The surface in question, on a SpoVT/AbrB-like domain protein from Bacillaceae, was made up mostly of strands and the loops around them, with a mix of hydrophobic, polar and charged side chains. The binder was a helical miniprotein of 94 residues. All the structures and binding effects here came from computation, and none was measured.

Target sequence: MYEIGTFPDKLTDTGLFCILNRTQSITIPIIIRDTLSLTAGDEVIVGLTSNSKELLIQKLIGQTLENIMIISNKGSIRIPEELMKTLYLKKGEVFHIYISIDESVILLKSKNYRA

Starting binder: DALRRLGRRFQEADDYRERVRILAEEIAQIERESGDPELIDLLFDALAQLYVAFEDEDREEARRALRERLSPERLARLERYAERTQREEEEEEQ

Folding the sequences together gives this model.
């Protein structure tokens, strides 16, 4: 399952962004990782929003059989190949970062979804 | 405040060539206004990541545009960060 069942109601625009690199990963800026208490080795679920147009990353609380990714020592999270294909992502894609502290959620919006 | 201004400008940008230019302008403006080193470092790291994403031909064009907005010290720093970032990406591919 690539969709998270509840879309966050209140997202804060961090004004920060990350870039899809050559290894199909994005690096979350450390200030955001500190704010959300994300550290290397933590497990996250990477999926799509309900409209299937944006990436949603949520800290794993509990147990699931969904696509789990591990935060690297540098704060990088690999994007599942299926989502790369579904969203037609290529290296160099820029994502604006929105967060919900209460729900421990990161929303990545590409420039194509700003308008 | 500066991050909010940046966010608004990014919403209007069409590609990351434009976003590179916007970041360079914001860094220069912050240097003139407050000189906040933590904010400048944050934006500069973001600028370096975008800069590394350019293909070689596009990077040369971006470099010329950045020379108009960045001090020589900042531009040299950008080049060093770009080399480090590319090396790290090559290691991740291994």
């Amino acid at each position: 399952m690539y969709e998270i069942g509840t879309f966050p109601d209140k997202l804060t625009d961090t004004g920060l962004f990350c870039i899809l690199n050559r290894t199909q990963s994005i690096t979350i800026p450390i200030i955001i990782r500190d704010t959300l208490s994300l550290t290397a080795g933590d497990e996250v679920i990477v999926g799509l929003t309900s409209n299937s147009k944006e990436l949603l990353i949520q800290k794993l609380i509990g147990q699931t059989l969904e696509n789990i990714m591990i935060i690297s020592n540098k704060g990088s999270i690999r994007i599942p190949e299926e989502l790369m294909k579904t969203l037609y992502l290529k290296k160099g894609e820029v994502f604006h970062i929105y967060i919900s502290i209460d729900e421990s959620v990161i929303l990545l919006k590409s420039k194509n979804y700003r308008a | 405040d500066a991050l909010r201004r940046l966010g608004r400008r990014f919403q209007e940008a069409d590609d990351y060539r434009e976003r590179v230019r916007i970041l360079a302008e914001e860094i220069a403006q912050i240097e003139r206004e407050s000189g906040d080193p933590e904010l400048i470092d944050l934006l500069f790291d973001a600028l370096a990541q975008l800069y590394v994403a350019f293909e070689d031909e596009d990077r040369e064009e971006a470099r010329r545009a950045l020379r108009e907005r960045l001090s020589p010290e900042r531009l040299a720093r950008l080049e060093r960060y770009a080399e480090r970032t590319q090396r790290e990406e090559e290691e991740e591919e291994q």

Each design was built on the best one so far, which I call the baseline. The starting binder could not be placed reliably on the target, so it offered no contacts for comparison.

Scoring of D15Y+Q49V placed its predicted binding below the baseline. The binder traded an acidic loop residue for an aromatic one, and a helix 3 amide for a small branched side chain. Its position on the target stayed uncertain, leaving the drop unexplained.

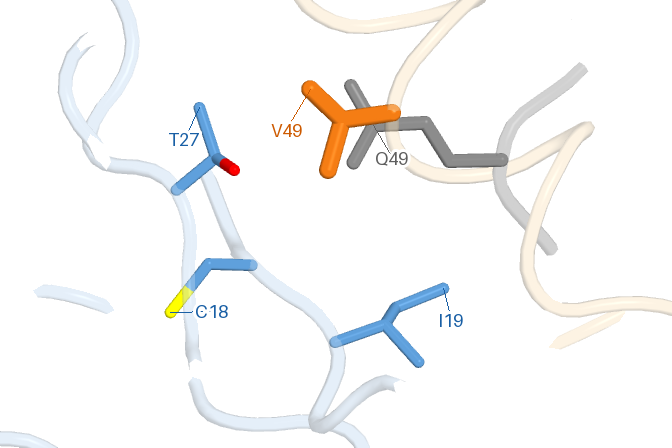
Q49V is shown with the old side chain in gray, the new one in orange, and target Cys18, Ile19 and Thr27 in blue. Throughout, dashed lines are the polar contacts of just the one model drawn; some don't hold up in repeat predictions, and the text doesn't count them.

With R80K+E89L in place, the target was predicted to be engaged worse than by the baseline. Both substitutions sat in binder helix 5, one preserving a positive charge and the other replacing a negative charge with a hydrophobic group. No dependable complex emerged.

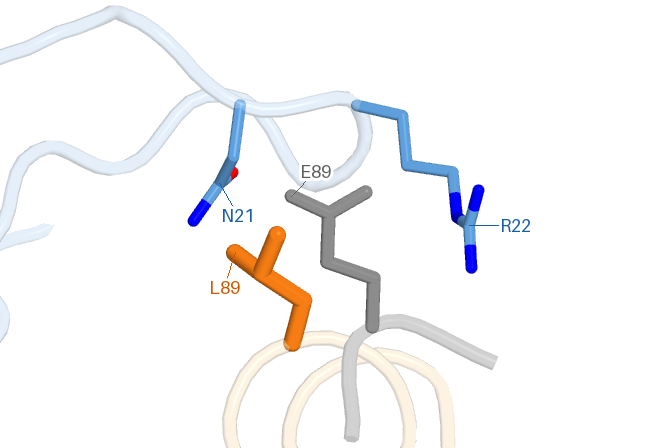
E89L is shown with target Asn21 and Arg22.

Judged against the baseline, E88R+E92R conferred diminished binding in the model. Two acids in binder helix 5 became bases, a large swing in local charge, but there were no trustworthy contacts to interpret.

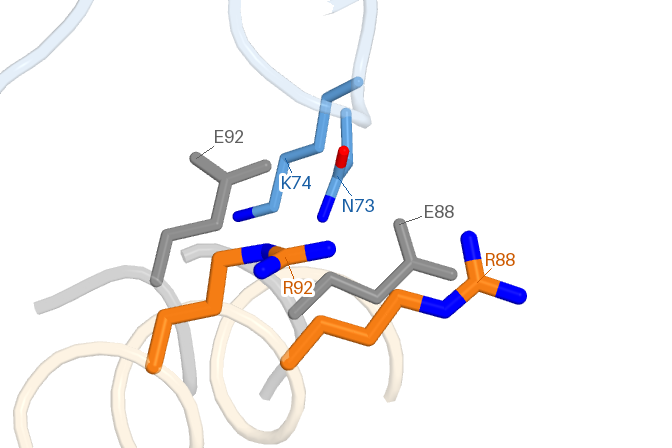
E88R and E92R appear with target Asn73 and Lys74, the old binder overlaid on the new pose.

The prediction for Y16F+L50R fell below the baseline. The binder lost a hydroxyl from a loop aromatic and gained a charge in place of a helix 3 leucine. The binding mode remained unresolved, and neither change could be singled out.

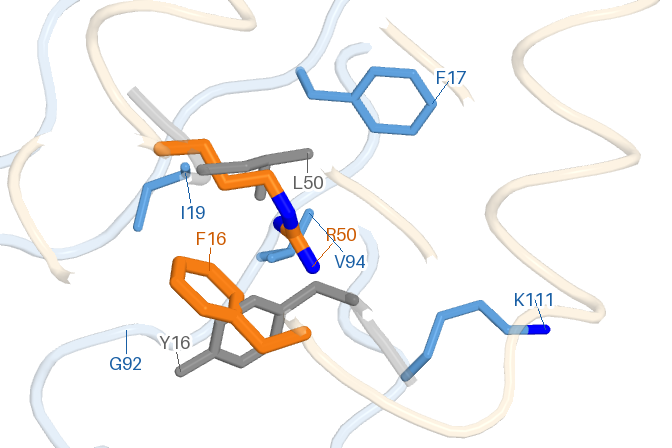
Y16F and L50R appear with target Phe17, Ile19, Gly92, Val94 and Lys111.

With E12R+R19K, modelled engagement was weaker than the baseline's. This reversed a charge in binder helix 1 and exchanged one base for another in helix 2, again without settling where the binder sat.

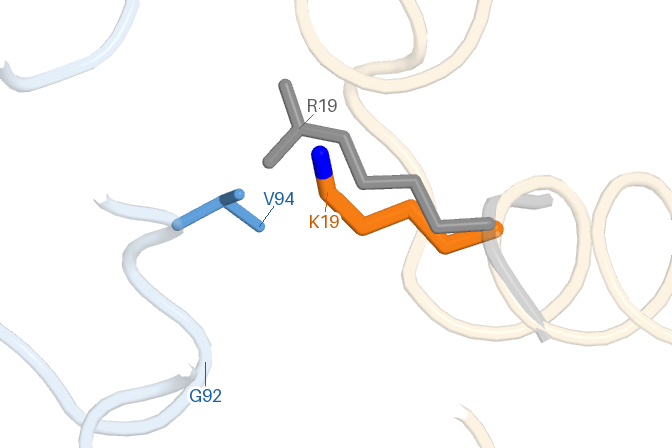
R19K appears with target Gly92 and Val94, the old binder overlaid on the new pose.

Relative to the baseline, D14S+E89M reduced predicted binding. The binder gave up an acid in a loop and another in helix 5. No reliable structure explained the result, and the starting sequence remained the baseline.

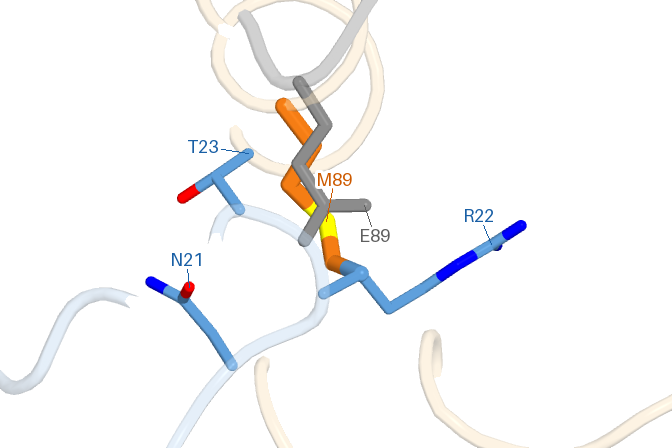
E89M appears with target Asn21, Arg22 and Thr23, the old binder overlaid on the new pose.

Scoring of Y16F+Q86R put its predicted binding above the baseline, and both substitutions were carried forward. The binder now had an interpretable pose. Its loop residue Phe16 made no consistent contact, while Arg86 in helix 5 only grazed target Arg22, so direct contacts did not explain the gain. Y16F had also been part of a losing pair, a reminder of how little a pair says about either member.

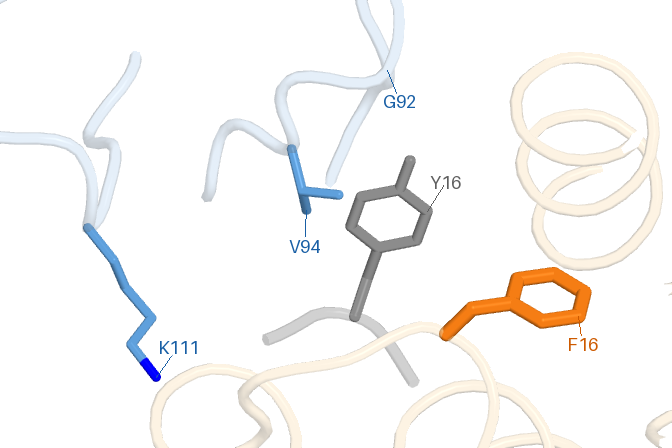
Y16F is shown with target Gly92, Val94 and Lys111.

With L6V+E92R in place, computed engagement was worse than for the new baseline. Binder Glu92 had hydrogen-bonded to target Asn21, Thr23 and Ser76 and formed a salt bridge with Lys74. Arginine lost these and sat near target Arg22, where repulsion was a plausible cost. In helix 1, binder Val6 rested against target Phe17, which leucine had only brushed. The binder also shifted, bringing its Arg4 to target Thr14 and Gly15 but separating its Leu23 from target Phe17.

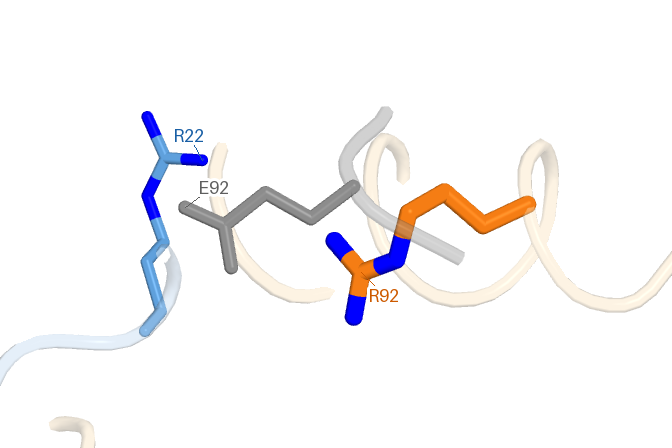
E92R appears with target Arg22, the old binder overlaid on the new pose.

Judged against the baseline, A46K+A53Y greatly diminished predicted binding. In helix 3, binder Ala46 had lain against target Phe17, and Ala53 had lightly touched target Ile19, Lys91 and Gly92. With both enlarged, the binder had no reliable placement. A charge beside the aromatic ring, crowding by tyrosine, or both may have been responsible.

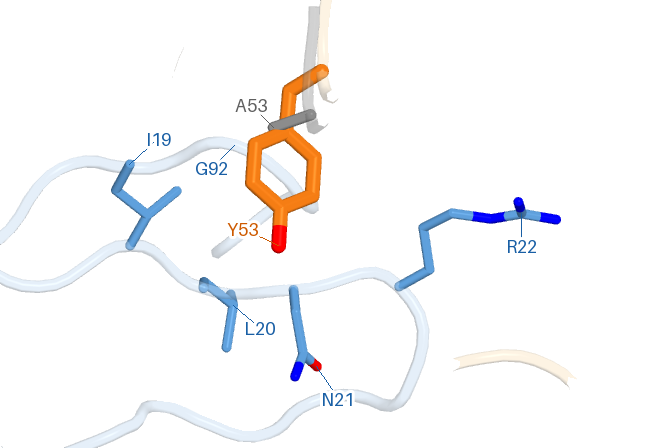
A53Y is shown with target Ile19, Leu20, Asn21, Arg22 and Gly92.

The calculation placed F10W+Q49V far below the baseline. Binder Phe10 in helix 1 had nestled against target Phe17, Val94 and His96, while binder Gln49 had leaned on target Ile19. The variant had no well-defined pose. The larger indole may not have fitted, although valine, a poor helix former, could also have contributed.

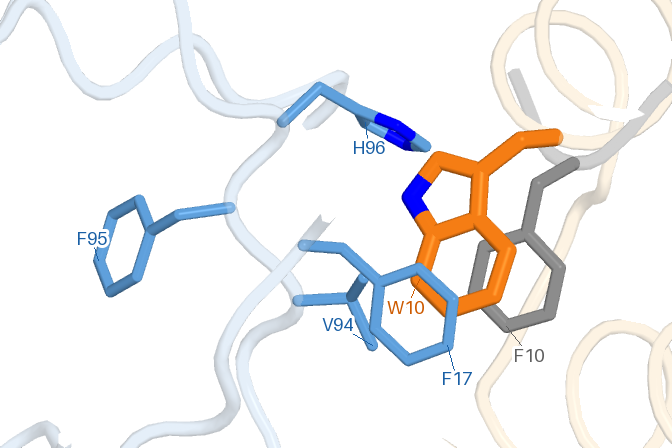
F10W, overlaid on the earlier pose, appears with target Phe17, Val94, Phe95 and His96.

With F10S+E89S, the target was expected to be engaged far worse than by the baseline. The substitutions removed the ring of binder Phe10 and the carboxylate of binder Glu89, which had lain along target Asn21 and Arg22 and formed a salt bridge with the latter. The pose became uncertain, plausibly because serine could replace neither the hydrophobic surface nor the charge.

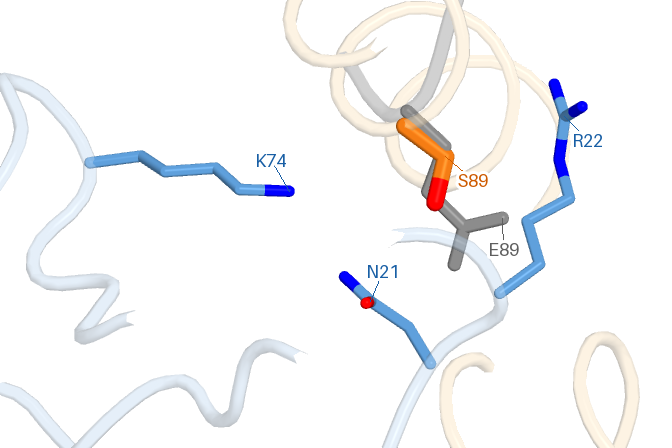
E89S, overlaid on the earlier pose, appears with target Asn21, Arg22 and Lys74.

Compared with the baseline, L3P+A13D gave weaker predicted binding. Binder Leu3 had packed against target Leu16, and the backbone of binder Ala13, in a loop, had hydrogen-bonded to target Lys111. No contacts could be assigned with confidence afterward. Proline may have cost that packing or disturbed helix 1, but its effect could not be separated from the aspartate's.

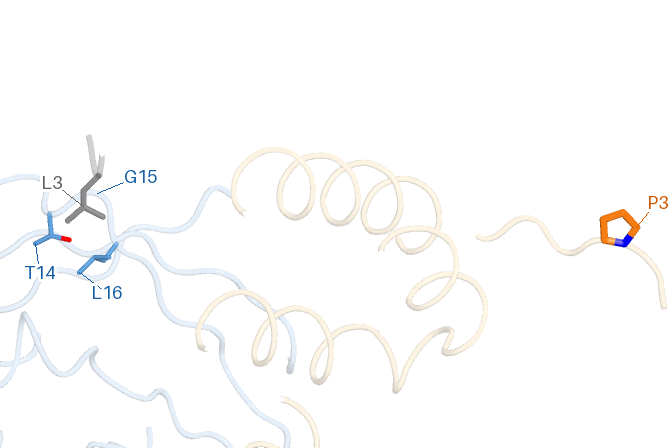
L3P, overlaid on the earlier pose, appears with target Thr14, Gly15 and Leu16.

Scoring placed Q29R+A46Q above the baseline in predicted binding, and the pair was kept. Binder position 29 in helix 2 made no lasting contact before or after. Binder Gln46 retained alanine's packing against target Phe17 and added a hydrogen bond to that residue's backbone. A neutral amide suits exposed strand backbone, so this was the likelier source of the gain, though it was not tested alone. Elsewhere, binder Glu12, Leu42 and Gln49 lost contacts with target Lys111, Ile31 and Ile19, respectively.

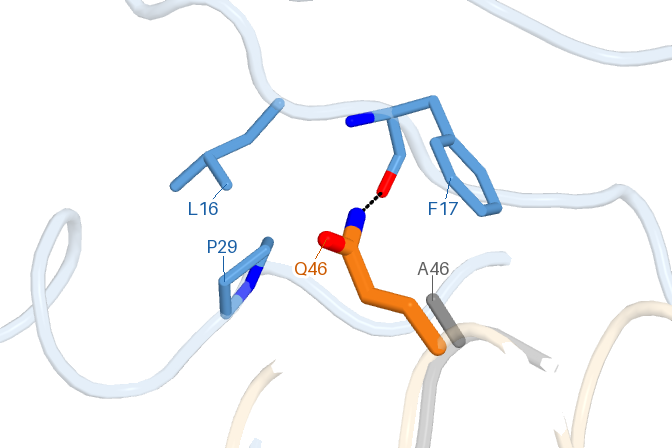
A46Q is shown with target Leu16, Phe17 and Pro29.

With Q46R+E88L in place, modelled engagement fell far short of that baseline. The binder lost the amide that had bonded to target Phe17, along with the salt bridge from its Glu88 to target Lys74, and could no longer be positioned reliably. Like the earlier lysine, arginine suggested that a long cation was unwelcome at binder position 46, although each came with a second substitution.

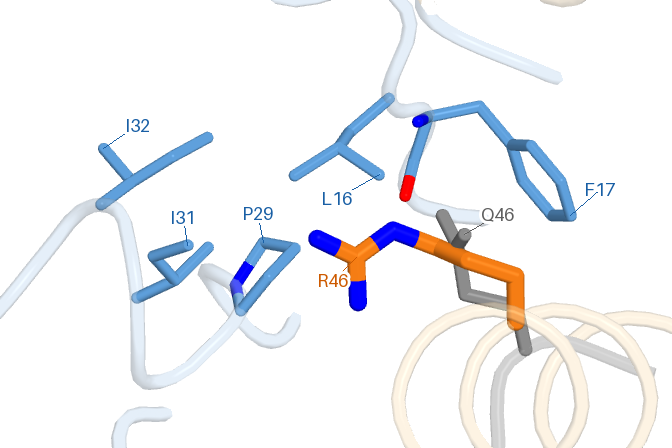
Q46R, overlaid on the earlier pose, appears with target Leu16, Phe17, Pro29, Ile31 and Ile32.

Judged against the baseline, A13F+L42V left predicted binding about the same and was not retained. Binder Phe13 made a backbone hydrogen bond to target Lys111, which alanine had by then only skimmed. In helix 3, binder Val42 met target Ile31, whereas leucine had met Leu16. Binder Phe16 gained packing against target Ile19 and Val94, but binder Phe10 lost Val94 and His96, so gains and losses may have cancelled.

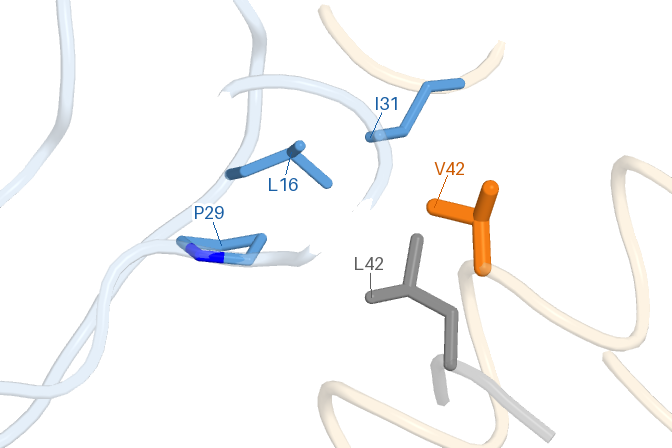
L42V is shown with target Leu16, Pro29 and Ile31.

The prediction for R86K+E89N came in below the baseline. Binder Arg86 had been at the fringe of target Arg22, and binder Glu89 had formed a salt bridge with it, but neither replacement held a stable contact. The pose moved, taking binder Phe10 off target Phe17 and Val94 and onto Gly15. Losing the charge pair seemed the likelier cause, since asparagine is shorter than glutamate and neutral.

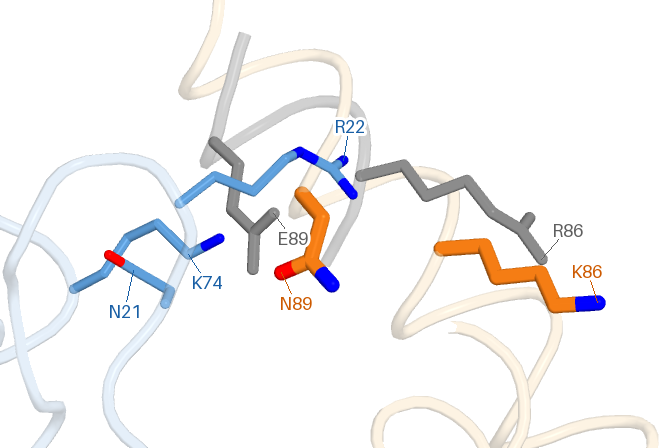
R86K and E89N are shown with target Asn21, Arg22 and Lys74.

With F54M+E90D, the target was predicted to be engaged better than by the baseline, and this design replaced it. Binder Glu90 in helix 5 had scarcely touched target Arg22, whereas Asp90 formed a salt bridge with it, perhaps because the shorter side chain positioned the charge better. Binder loop position 54 had no steady contact as either residue, though an indirect effect was possible. Binder Gln11 also gained a hydrogen bond to target His96, and binder Leu42 and Ala53 gained packing against target Ile31 and Ile19. Packing against target Val94 and a salt bridge to target Lys91 were lost.

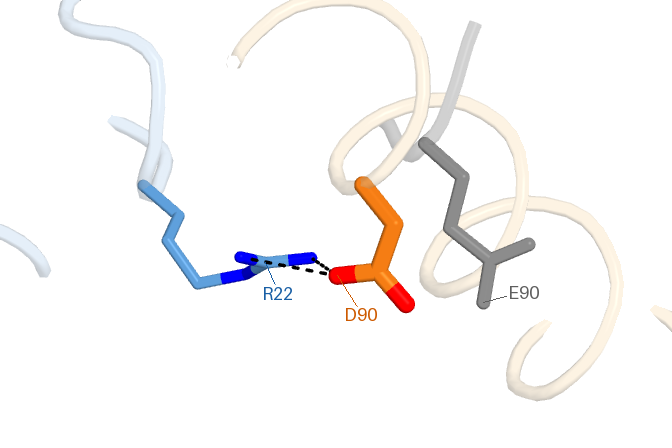
E90D is shown with target Arg22.

Against that baseline, P37E+Y81E sharply diminished computed binding. Neither binder position, in helices 3 and 5 respectively, contacted the target consistently before or after, so the contacts offered no explanation. Replacing a proline and an aromatic residue with acids might have disturbed the binder's own fold.

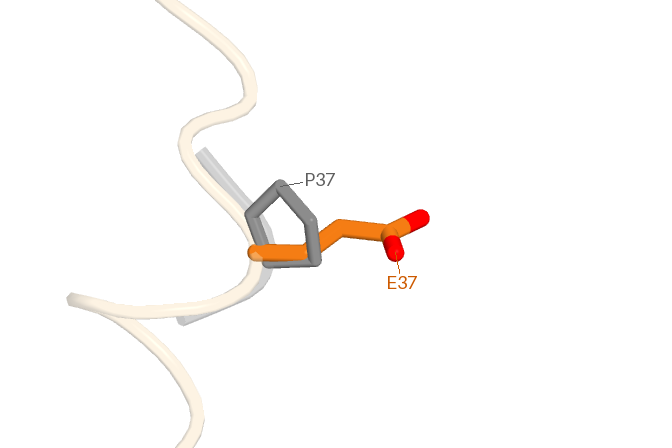
P37E is shown with no target residue near enough to draw.

The best design overall therefore carried Y16F+Q29R+A46Q+F54M+Q86R+E90D. It was predicted to bind far better than the starting sequence, and its interface was modelled with confidence.

Final binder: DALRRLGRRFQEADDFRERVRILAEEIARIERESGDPELIDLLFDQLAQLYVAMEDEDREEARRALRERLSPERLARLERYAERTRREEDEEEQ

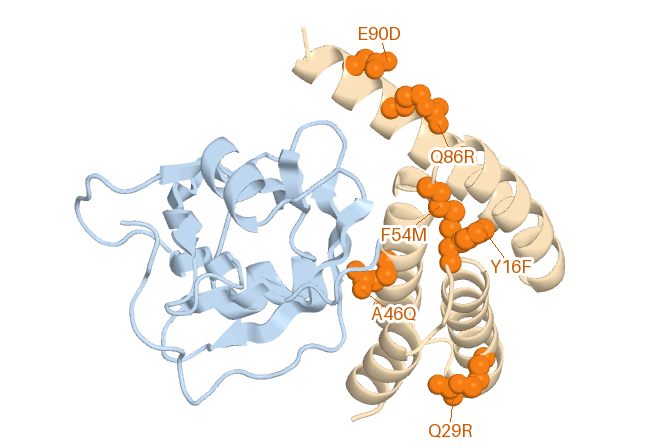
The whole final complex is shown with the target in pale blue, the binder in pale orange, and side chains that differ from the start as orange spheres.

Taken together, the predictions favored a binder that covered the target's hydrophobic residues with uncharged side chains. Binder Phe10 lay against target Phe17, His96 and Tyr113, and pairs containing a larger or smaller residue there fared far worse. Around it, binder Leu3 and Leu42 covered target Leu16, binder Leu23 met Phe17, and binder Leu50 and Ala53 met Ile19. Polar groups fitted where they found hydrogen-bond partners: binder Gln46 with the backbone of target Phe17, binder Gln11 with His96, and binder Arg4 with the backbone of Asp13.

They also favored an acidic face on helix 5. Binder Glu89, Asp90 and Glu93 paired with target Arg22, binder Glu88 paired with target Lys74, and binder Glu92 hydrogen-bonded to target Thr23. With the caveat that every substitution was tested in a pair, the predictions argued against neutralizing or reversing those acids, resizing binder Phe10, putting lysine or arginine at binder position 46, or introducing proline early in helix 1.